Mutating a minibinder against a response regulatory domain-containing protein

The target was a response regulatory domain-containing protein, possibly just one domain of it.

Target sequence: MSNNPRSVSILLVDDDEINNFISIKLIKKALVSSEIKACLNGKFAIDELLKTQASGAENLPDYILLDINMPLMNGWEFLDEYKRLNIDPAGKSKIFIISSSVFSNDINKAKSYTLVKDFISKPLNIDKIRELFETEKHV

Starting binder sequence: SIPMLEAKIKEIQDKMSPLGDKVVDHLNNGIYDDELMDLLAQIAVLQKELNKYLRKYRKARRELANQ

Co-folded model of the target and the binder:
């Protein structure tokens, strides 16, 4: 029913604090209203998502922007654990991989995860962020 | 003290914000020059300092909560 003016909730999972700071500014410039959290690795992100799920599945983020190359728990391990724990059975959260890699191995591996909506190359800019949300509206 | 830590954290964040705005402008215009690299380096220094004070702040809050 409602369109666009509602706040979009986004979880950034990326170990690069500077990239997270810049991504937050880009997203705030691209969207009218957003609520953004950042986790510096997959383990912290899983812990946060489990707490959120326990408080109500409607509180899960609308989008998860996931870097692959992270210490402790990389993005592939995050996806495996996310699925194993059945965090989002209703599919509320849309997961996008954000990576500096353009190698076909990573793109093909991302395709094997049905939870992953798309693969977006770094660096981000407003156009890429707008495409991410506009593509979602068409699917 | 917690108020002093909060003030320092805000001071660092206030310094970072306009640098971040300039980085965003460079990225949106497709400009990848020495100025962009310098802005990112300045942000990195401030982020390191911010992390130091955030750690002190979280420790002070935990100690207060345990009293």
């Amino acid at each position: 029913m409602s369109n666009n003016p509602r706040s979009v909730s986004i979880l950034l999972v990326d170990d690069d604090e500077i990239n997270n700071f810049i991504s937050i500014k880009l997203i705030k410039k691209a969207l009218v209203s957003s609520e953004i959290k950042a986790c510096l690795n997959g383990k912290f992100a899983i812990d946060e998502l489990l707490k959120t799920q326990a408080s109500g599945a409607e509180n899960l983020p609308d989008y998860i922007l996931l870097d692959i190359n992270m210490p402790l728990m990389n993005g592939w391990e995050f996806l495996d654990e996310y699925k194993r724990l059945n965090i989002d059975p209703a599919g509320k959260s849309k997961i996008f991989i954000i990576s500096s890699s353009v190698f076909s191995n990573d793109i093909n591996k991302a395709k094997s995860y049905t939870l992953v909506k798309d693969f977006i190359s770094k660096p981000l800019n407003i156009d890429k962020i707008r495409e991410l949300f506009e593509t979602e509206k068409h699917v | 003290s917690i108020p002093m830590l909060e003030a320092k954290i805000k001071e660092i964040q206030d310094k970072m914000s306009p640098l971040g705005d300039k980085v965003v402008d460079h990225l949106n215009n497709g400009i990848y020059d020495d100025e962009l690299m310098d802005l990112l380096a300045q942000i990195a220094v401030l982020q390191k300092e911010l992390n130091k004070y955030l750690r002190k702040y979280r420790k002070a809050r935990r100690e207060l909560a345990n009293q």

All structures here were predicted, and every binding outcome was computed from their interfaces rather than measured.

In round 1, predicted affinity following Q47->F turned out higher than that of the starting binder. Q47, on the binder's second helix, had rested against target E17. Phenylalanine kept that contact and also reached target I18 and F21, so the gain probably came from covering these nonpolar side chains with a nonpolar ring. This design became the reference, meaning the best so far and the base for further mutations.

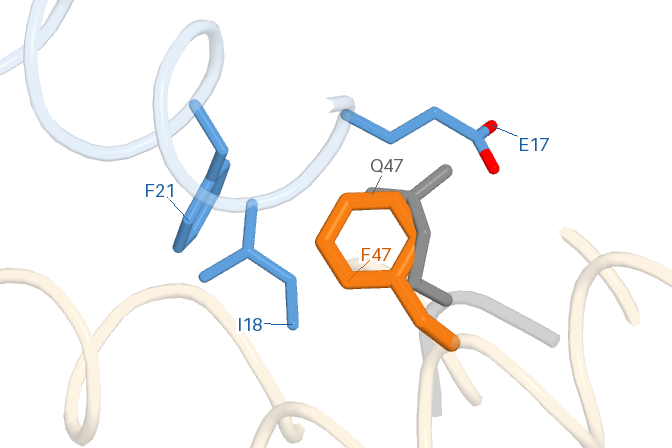
Q47->F, with the old side chain in gray, the new one in orange and target E17, I18 and F21 in blue. Only one of the repeated predictions is pictured each time, with dashes for its possible hydrogen bonds; the discussion ignores those that don't recur across predictions.

Round 2 tried D21->I/D25->A/F47->V, with which the target was expected to be held far more weakly. In the reference, D21 and D25 on the first helix formed salt bridges with target K25 and K29, respectively. The variant could not be placed reliably on the target. Removing the charges and shrinking residue 47 were both plausible causes, and the reference stayed.

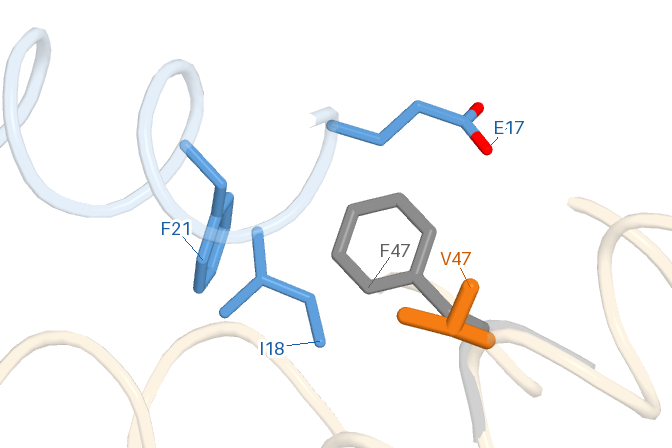
F47->V beside target E17, I18 and F21, with the variant laid onto the reference pose.

Round 3 brought N28->R/I43->V/F47->I, and computed affinity was greatly diminished versus the reference. Binder N28, on the first helix, had touched target I126 and hydrogen bonded to its backbone, while binder I43, on the second, lay against target I18 and F21. No dependable binding arrangement emerged, so the loss could not be traced to particular contacts. All three mutations were dropped.

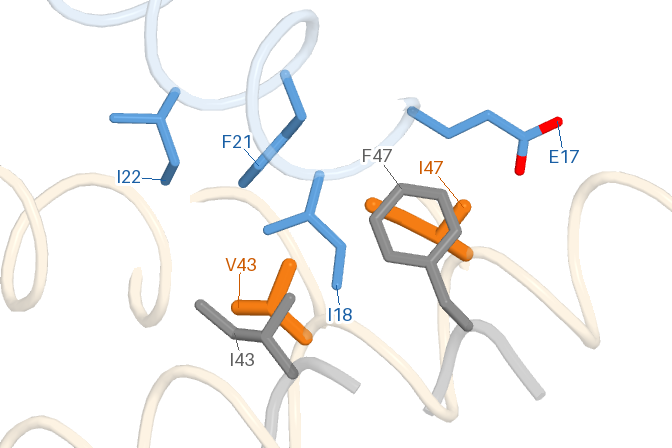
F47->I and I43->V near target E17, I18, F21 and I22.

Round 4 put L27->H in the first helix, giving what was predicted to be a poorer binder than the reference. Leucine had only grazed target I22, L26, P123, L124 and N125. Histidine brushed just I22 and L124, and the binder's loop residue Y32 lost its contact with target P123. Even a lightly engaged side chain may need to be nonpolar in such hydrophobic surroundings. L27 was retained.

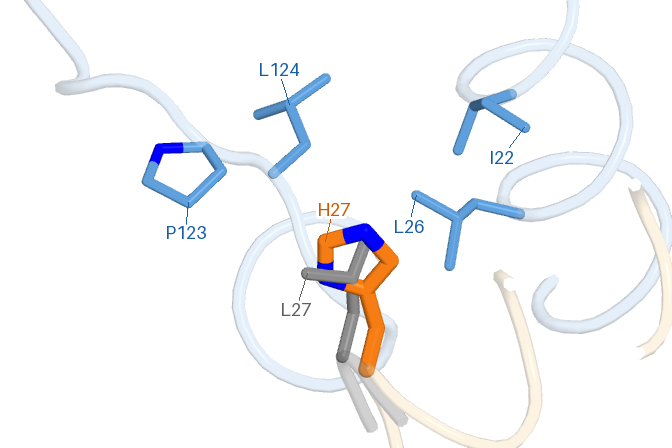
L27->H among target I22, L26, P123 and L124.

In round 5, modelled affinity after N28->Y came out lower. Tyrosine lay against target K29 and I126 and hydrogen bonded to target R130, and binder V24 gained contact with K29. However, the hydrogen bond to the I126 backbone disappeared, as did the contact between binder Y32 and target P123. The new interactions apparently did not repay the loss of asparagine's specific fit, and N28 stayed.

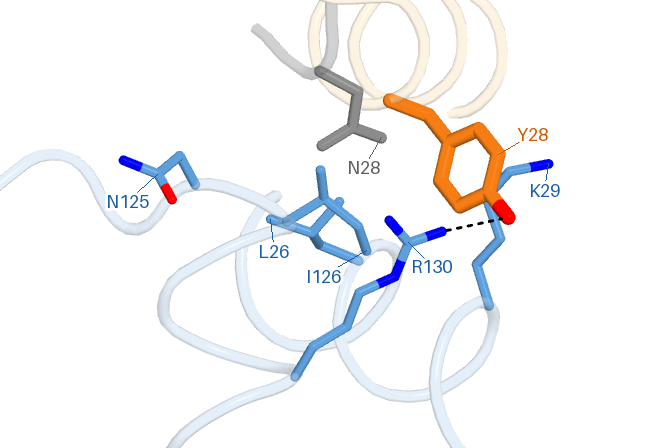
N28->Y with target L26, K29, N125, I126 and R130.

Round 6 tested F47->Y, which, if adopted, was predicted to loosen the hold on the target. Tyrosine met target E17, I18 and F21 just as phenylalanine had, so the contacts did not explain the drop. One possibility was that the added hydroxyl lost access to water without finding a hydrogen bond partner. The reference kept F47.

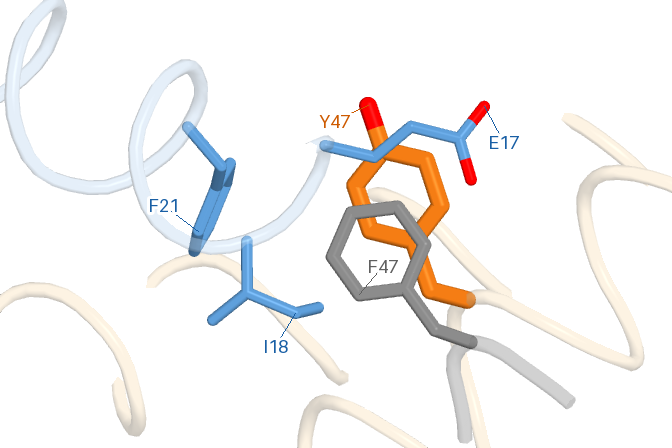
F47->Y next to target E17, I18 and F21.

Round 7 combined S17->E/G20->Y/D25->Y/L27->W, leaving expected affinity far below the reference. All four sat on the first helix, where S17 had hydrogen bonded to target K25 and G20 had skimmed target F21, I22 and K25. The prediction settled on no trustworthy complex. Large aromatic rings may have crowded the helix away from the target, particularly where glycine had needed almost no room, but no single mutation could be blamed. None was kept.

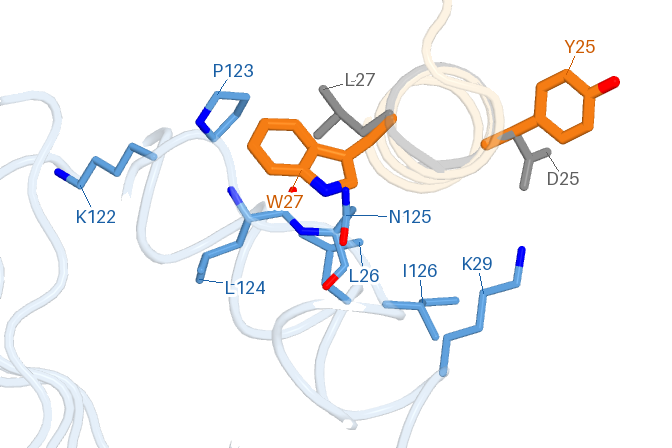
L27->W and D25->Y overlaid on the reference pose, near target L26, K29 and K122 through I126.

Round 8 made N28->R alone, and the result was modelled as a much poorer binder. It had no reliable placement on the target, which showed that this mutation was sufficient for a loss like that in round 3. The long, positive arginine presumably could not reproduce asparagine's bond to the target I126 backbone, and target K29 may also have repelled it. The reference was unchanged.

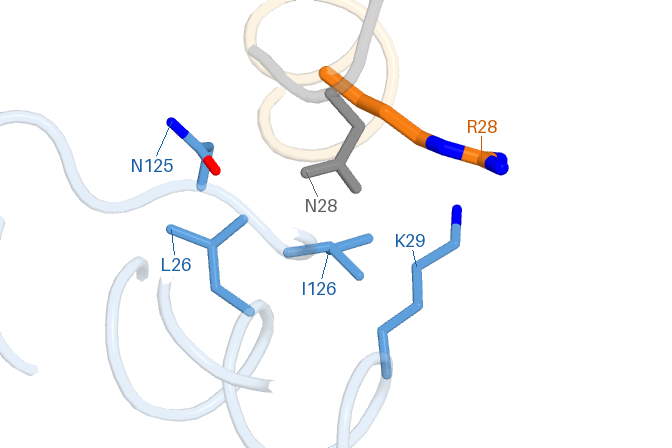
N28->R alongside target L26, K29, N125 and I126.

In round 9, computed affinity following D14->E/D25->E/F47->Y/N51->Y turned out far lower. Binder D14 had made no steady contact, whereas N51 on the second helix had hydrogen bonded to target E17. The variant's position was too uncertain to read new contacts from it. F47->Y had already been unfavorable alone, and the steeper fall suggested an added cost from the other mutations, perhaps from disturbing that hydrogen bond. The set was discarded.

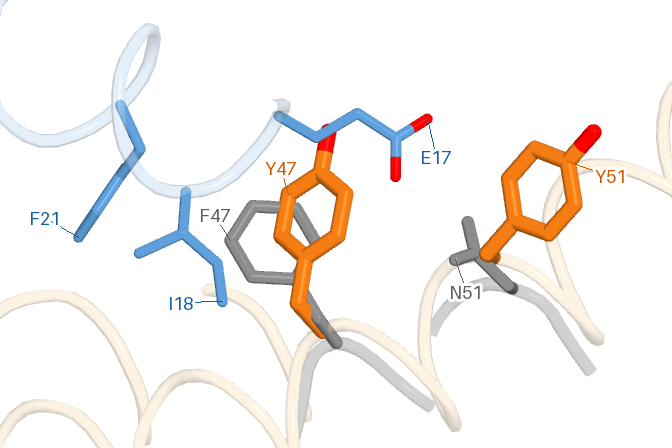
F47->Y and N51->Y with target E17, I18 and F21.

Round 10 introduced S17->D/I31->T/R61->M, with which the target was predicted to be held more tightly. Binder residue 17 kept its backbone hydrogen bond with target K25, while serine's other hydrogen bond to that lysine gave way to a salt bridge. Binder positions 31, in the loop, and 61, on the second helix, had no lasting target contact before or after. The charge pair was therefore the likeliest explanation, although it was not tested alone. All three mutations entered the reference.

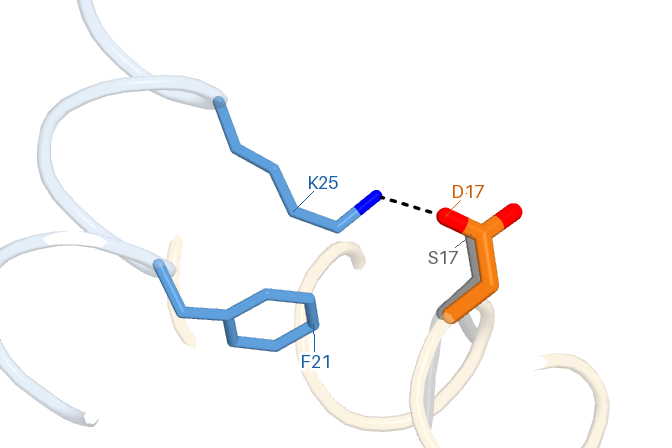
S17->D beside target F21 and K25.

Round 11 made V24->E, and predicted affinity was sharply diminished versus the new reference. Valine, on the first helix, had nestled against target K25, L26 and K29. Glutamate still touched K25 and L26 and formed a salt bridge with K29, but binder D17 lost its backbone hydrogen bond with K25. That loss, along with a charge placed against hydrophobic L26, probably outweighed the new ion pair. V24 stayed.

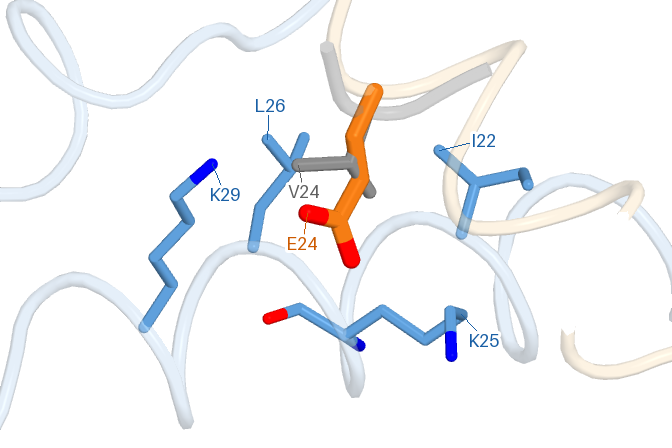
V24->E among target I22, K25, L26 and K29.

Round 12 put V24->R/N28->D/I43->W in the binder, which was expected to bind less well than the reference. The binder sat differently on the target. Its R24 now lay against target I18 and F21, its D28 left target I126 for a salt bridge with K25, and its W43 touched target E17 and I18 while hydrogen bonding to D16. These contacts belonged to an apparently less favorable arrangement, and the mutations were not carried forward.

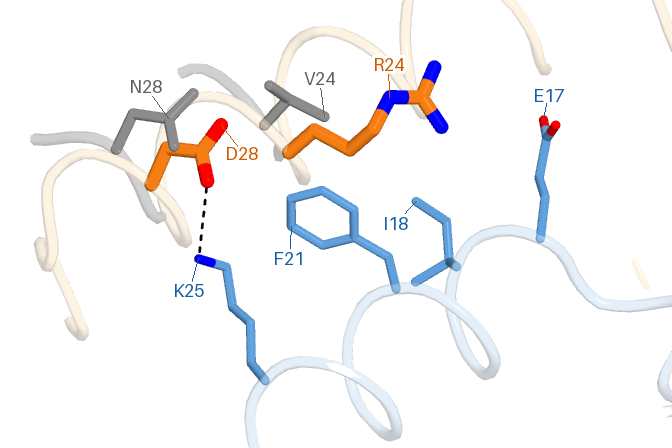
V24->R and N28->D near target E17, I18, F21 and K25, with the old binder laid onto the new pose.

In round 13, modelled affinity after D17->L/N28->E/F47->K came out far lower. No credible bound structure was obtained, so only the old contacts offered clues. Leucine could not form a salt bridge with target K25, glutamate lacked asparagine's amide near target I126, and lysine replaced the ring covering target I18 and F21 with a charged chain. Any of these could have contributed, and the reference stood.

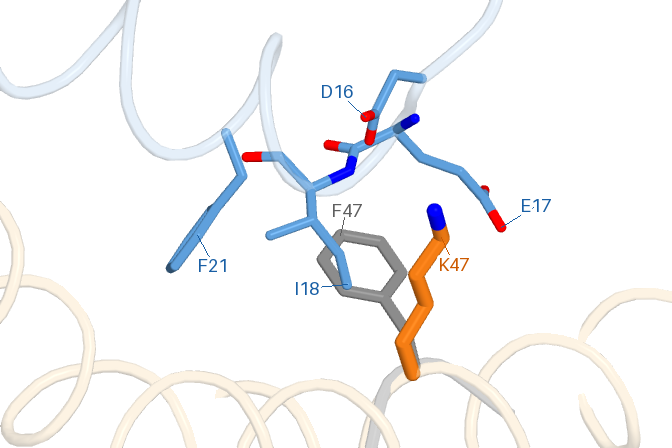
F47->K superimposed on the reference pose, with target D16, E17, I18 and F21.

Round 14 tried V24->R/L27->F/N28->T, and the predicted hold on the target was much weaker. These neighbors on the first helix had faced the region around target L26 and I126. The variant found no convincing position. Arginine may have been repelled by target K25 and K29, phenylalanine may have been too bulky, or threonine may have missed the I126 backbone. The mutations were set aside.

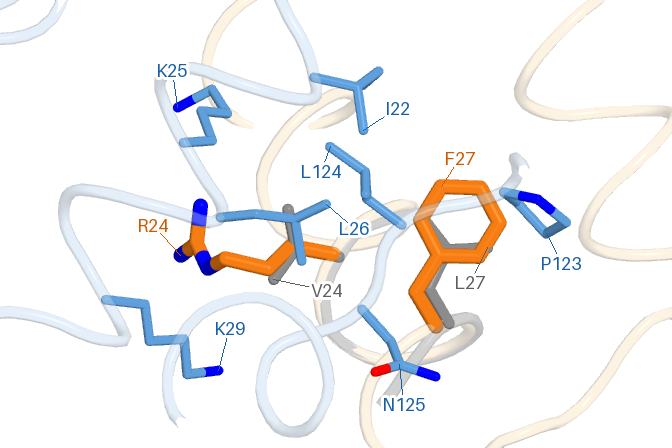
V24->R and L27->F laid onto the reference pose, near target I22, K25, L26, K29 and P123 through N125.

Round 15 made G30->E, and computed affinity improved over the reference. Glycine, in the binder's loop, had no consistent contact with the target, and glutamate only brushed target N125. So faint a contact did not readily explain the gain, though a change in loop shape or a longer-range attraction to the target's positive residues was possible. E30 joined the reference.

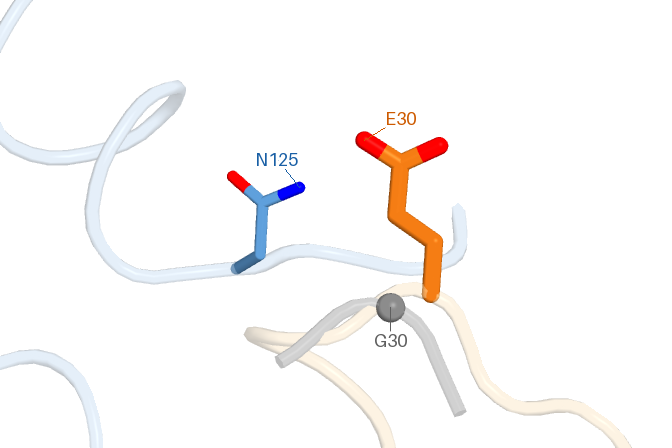
G30->E near target N125.

Round 16 put K15->I/H26->K/L40->Y/A44->K in the design, yielding what was predicted to be a better binder than the reference. On the second helix, L40 and A44 had scarcely reached target I18, whereas Y40 and K44 both rested against it. A tyrosine ring and the hydrocarbon stem of lysine can each cover a nonpolar side chain, which plausibly accounted for the gain. Binder positions 15 and 26 remained without steady target contact. The individual effects were not separated, and all four mutations were kept.

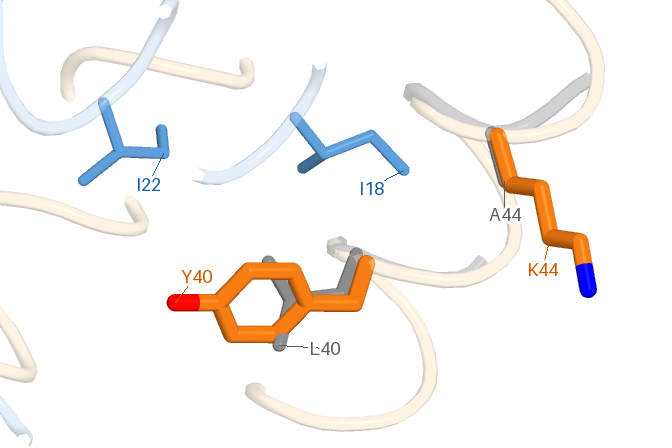
L40->Y and A44->K beside target I18 and I22.

The round 16 design was the best overall, with a confidently modelled interface and predicted binding far better than at the start. It carried K15->I/S17->D/H26->K/G30->E/I31->T/L40->Y/A44->K/Q47->F/R61->M.

Final binder sequence: SIPMLEAKIKEIQDIMDPLGDKVVDKLNNETYDDELMDLYAQIKVLFKELNKYLRKYRKAMRELANQ

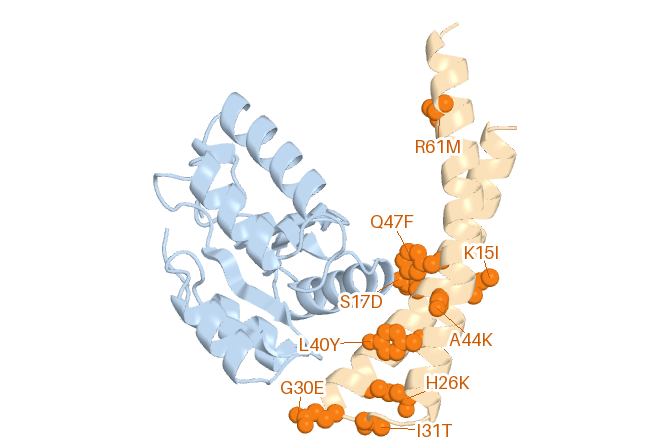
The whole final complex, with the target in pale blue, the binder in pale orange and side chains that differ from the start as orange spheres.

Taken together, the predictions favored generous nonpolar coverage of target I18, F21, I22 and L26. From the binder's second helix, F47 and I43 covered I18 and F21, with Y40 and K44 also reaching I18. Phenylalanine at position 47 outperformed both glutamine and tyrosine. From the first helix, M16 met target F21, V23 met target I22 and V24 met target L26, while the loop's Y32 lay against target P123.

Around that core, the predictions favored well-placed polar groups: acidic binder residues 17 and 21 for target K25, asparagine at 28 for the target I126 backbone, and glutamate at 30 near target N125. Binder N51 kept its hydrogen bond to target E17, whereas the starting salt bridge between binder D25 and target K29 was not among the final contacts. They disfavored glutamate at binder position 24, histidine at 27, and tyrosine or arginine at 28, as well as combinations that stripped acidic residues from the first helix or loaded it with large rings. Above all, they favored adding contacts while leaving the backbone hydrogen bonds with target K25 and I126 intact.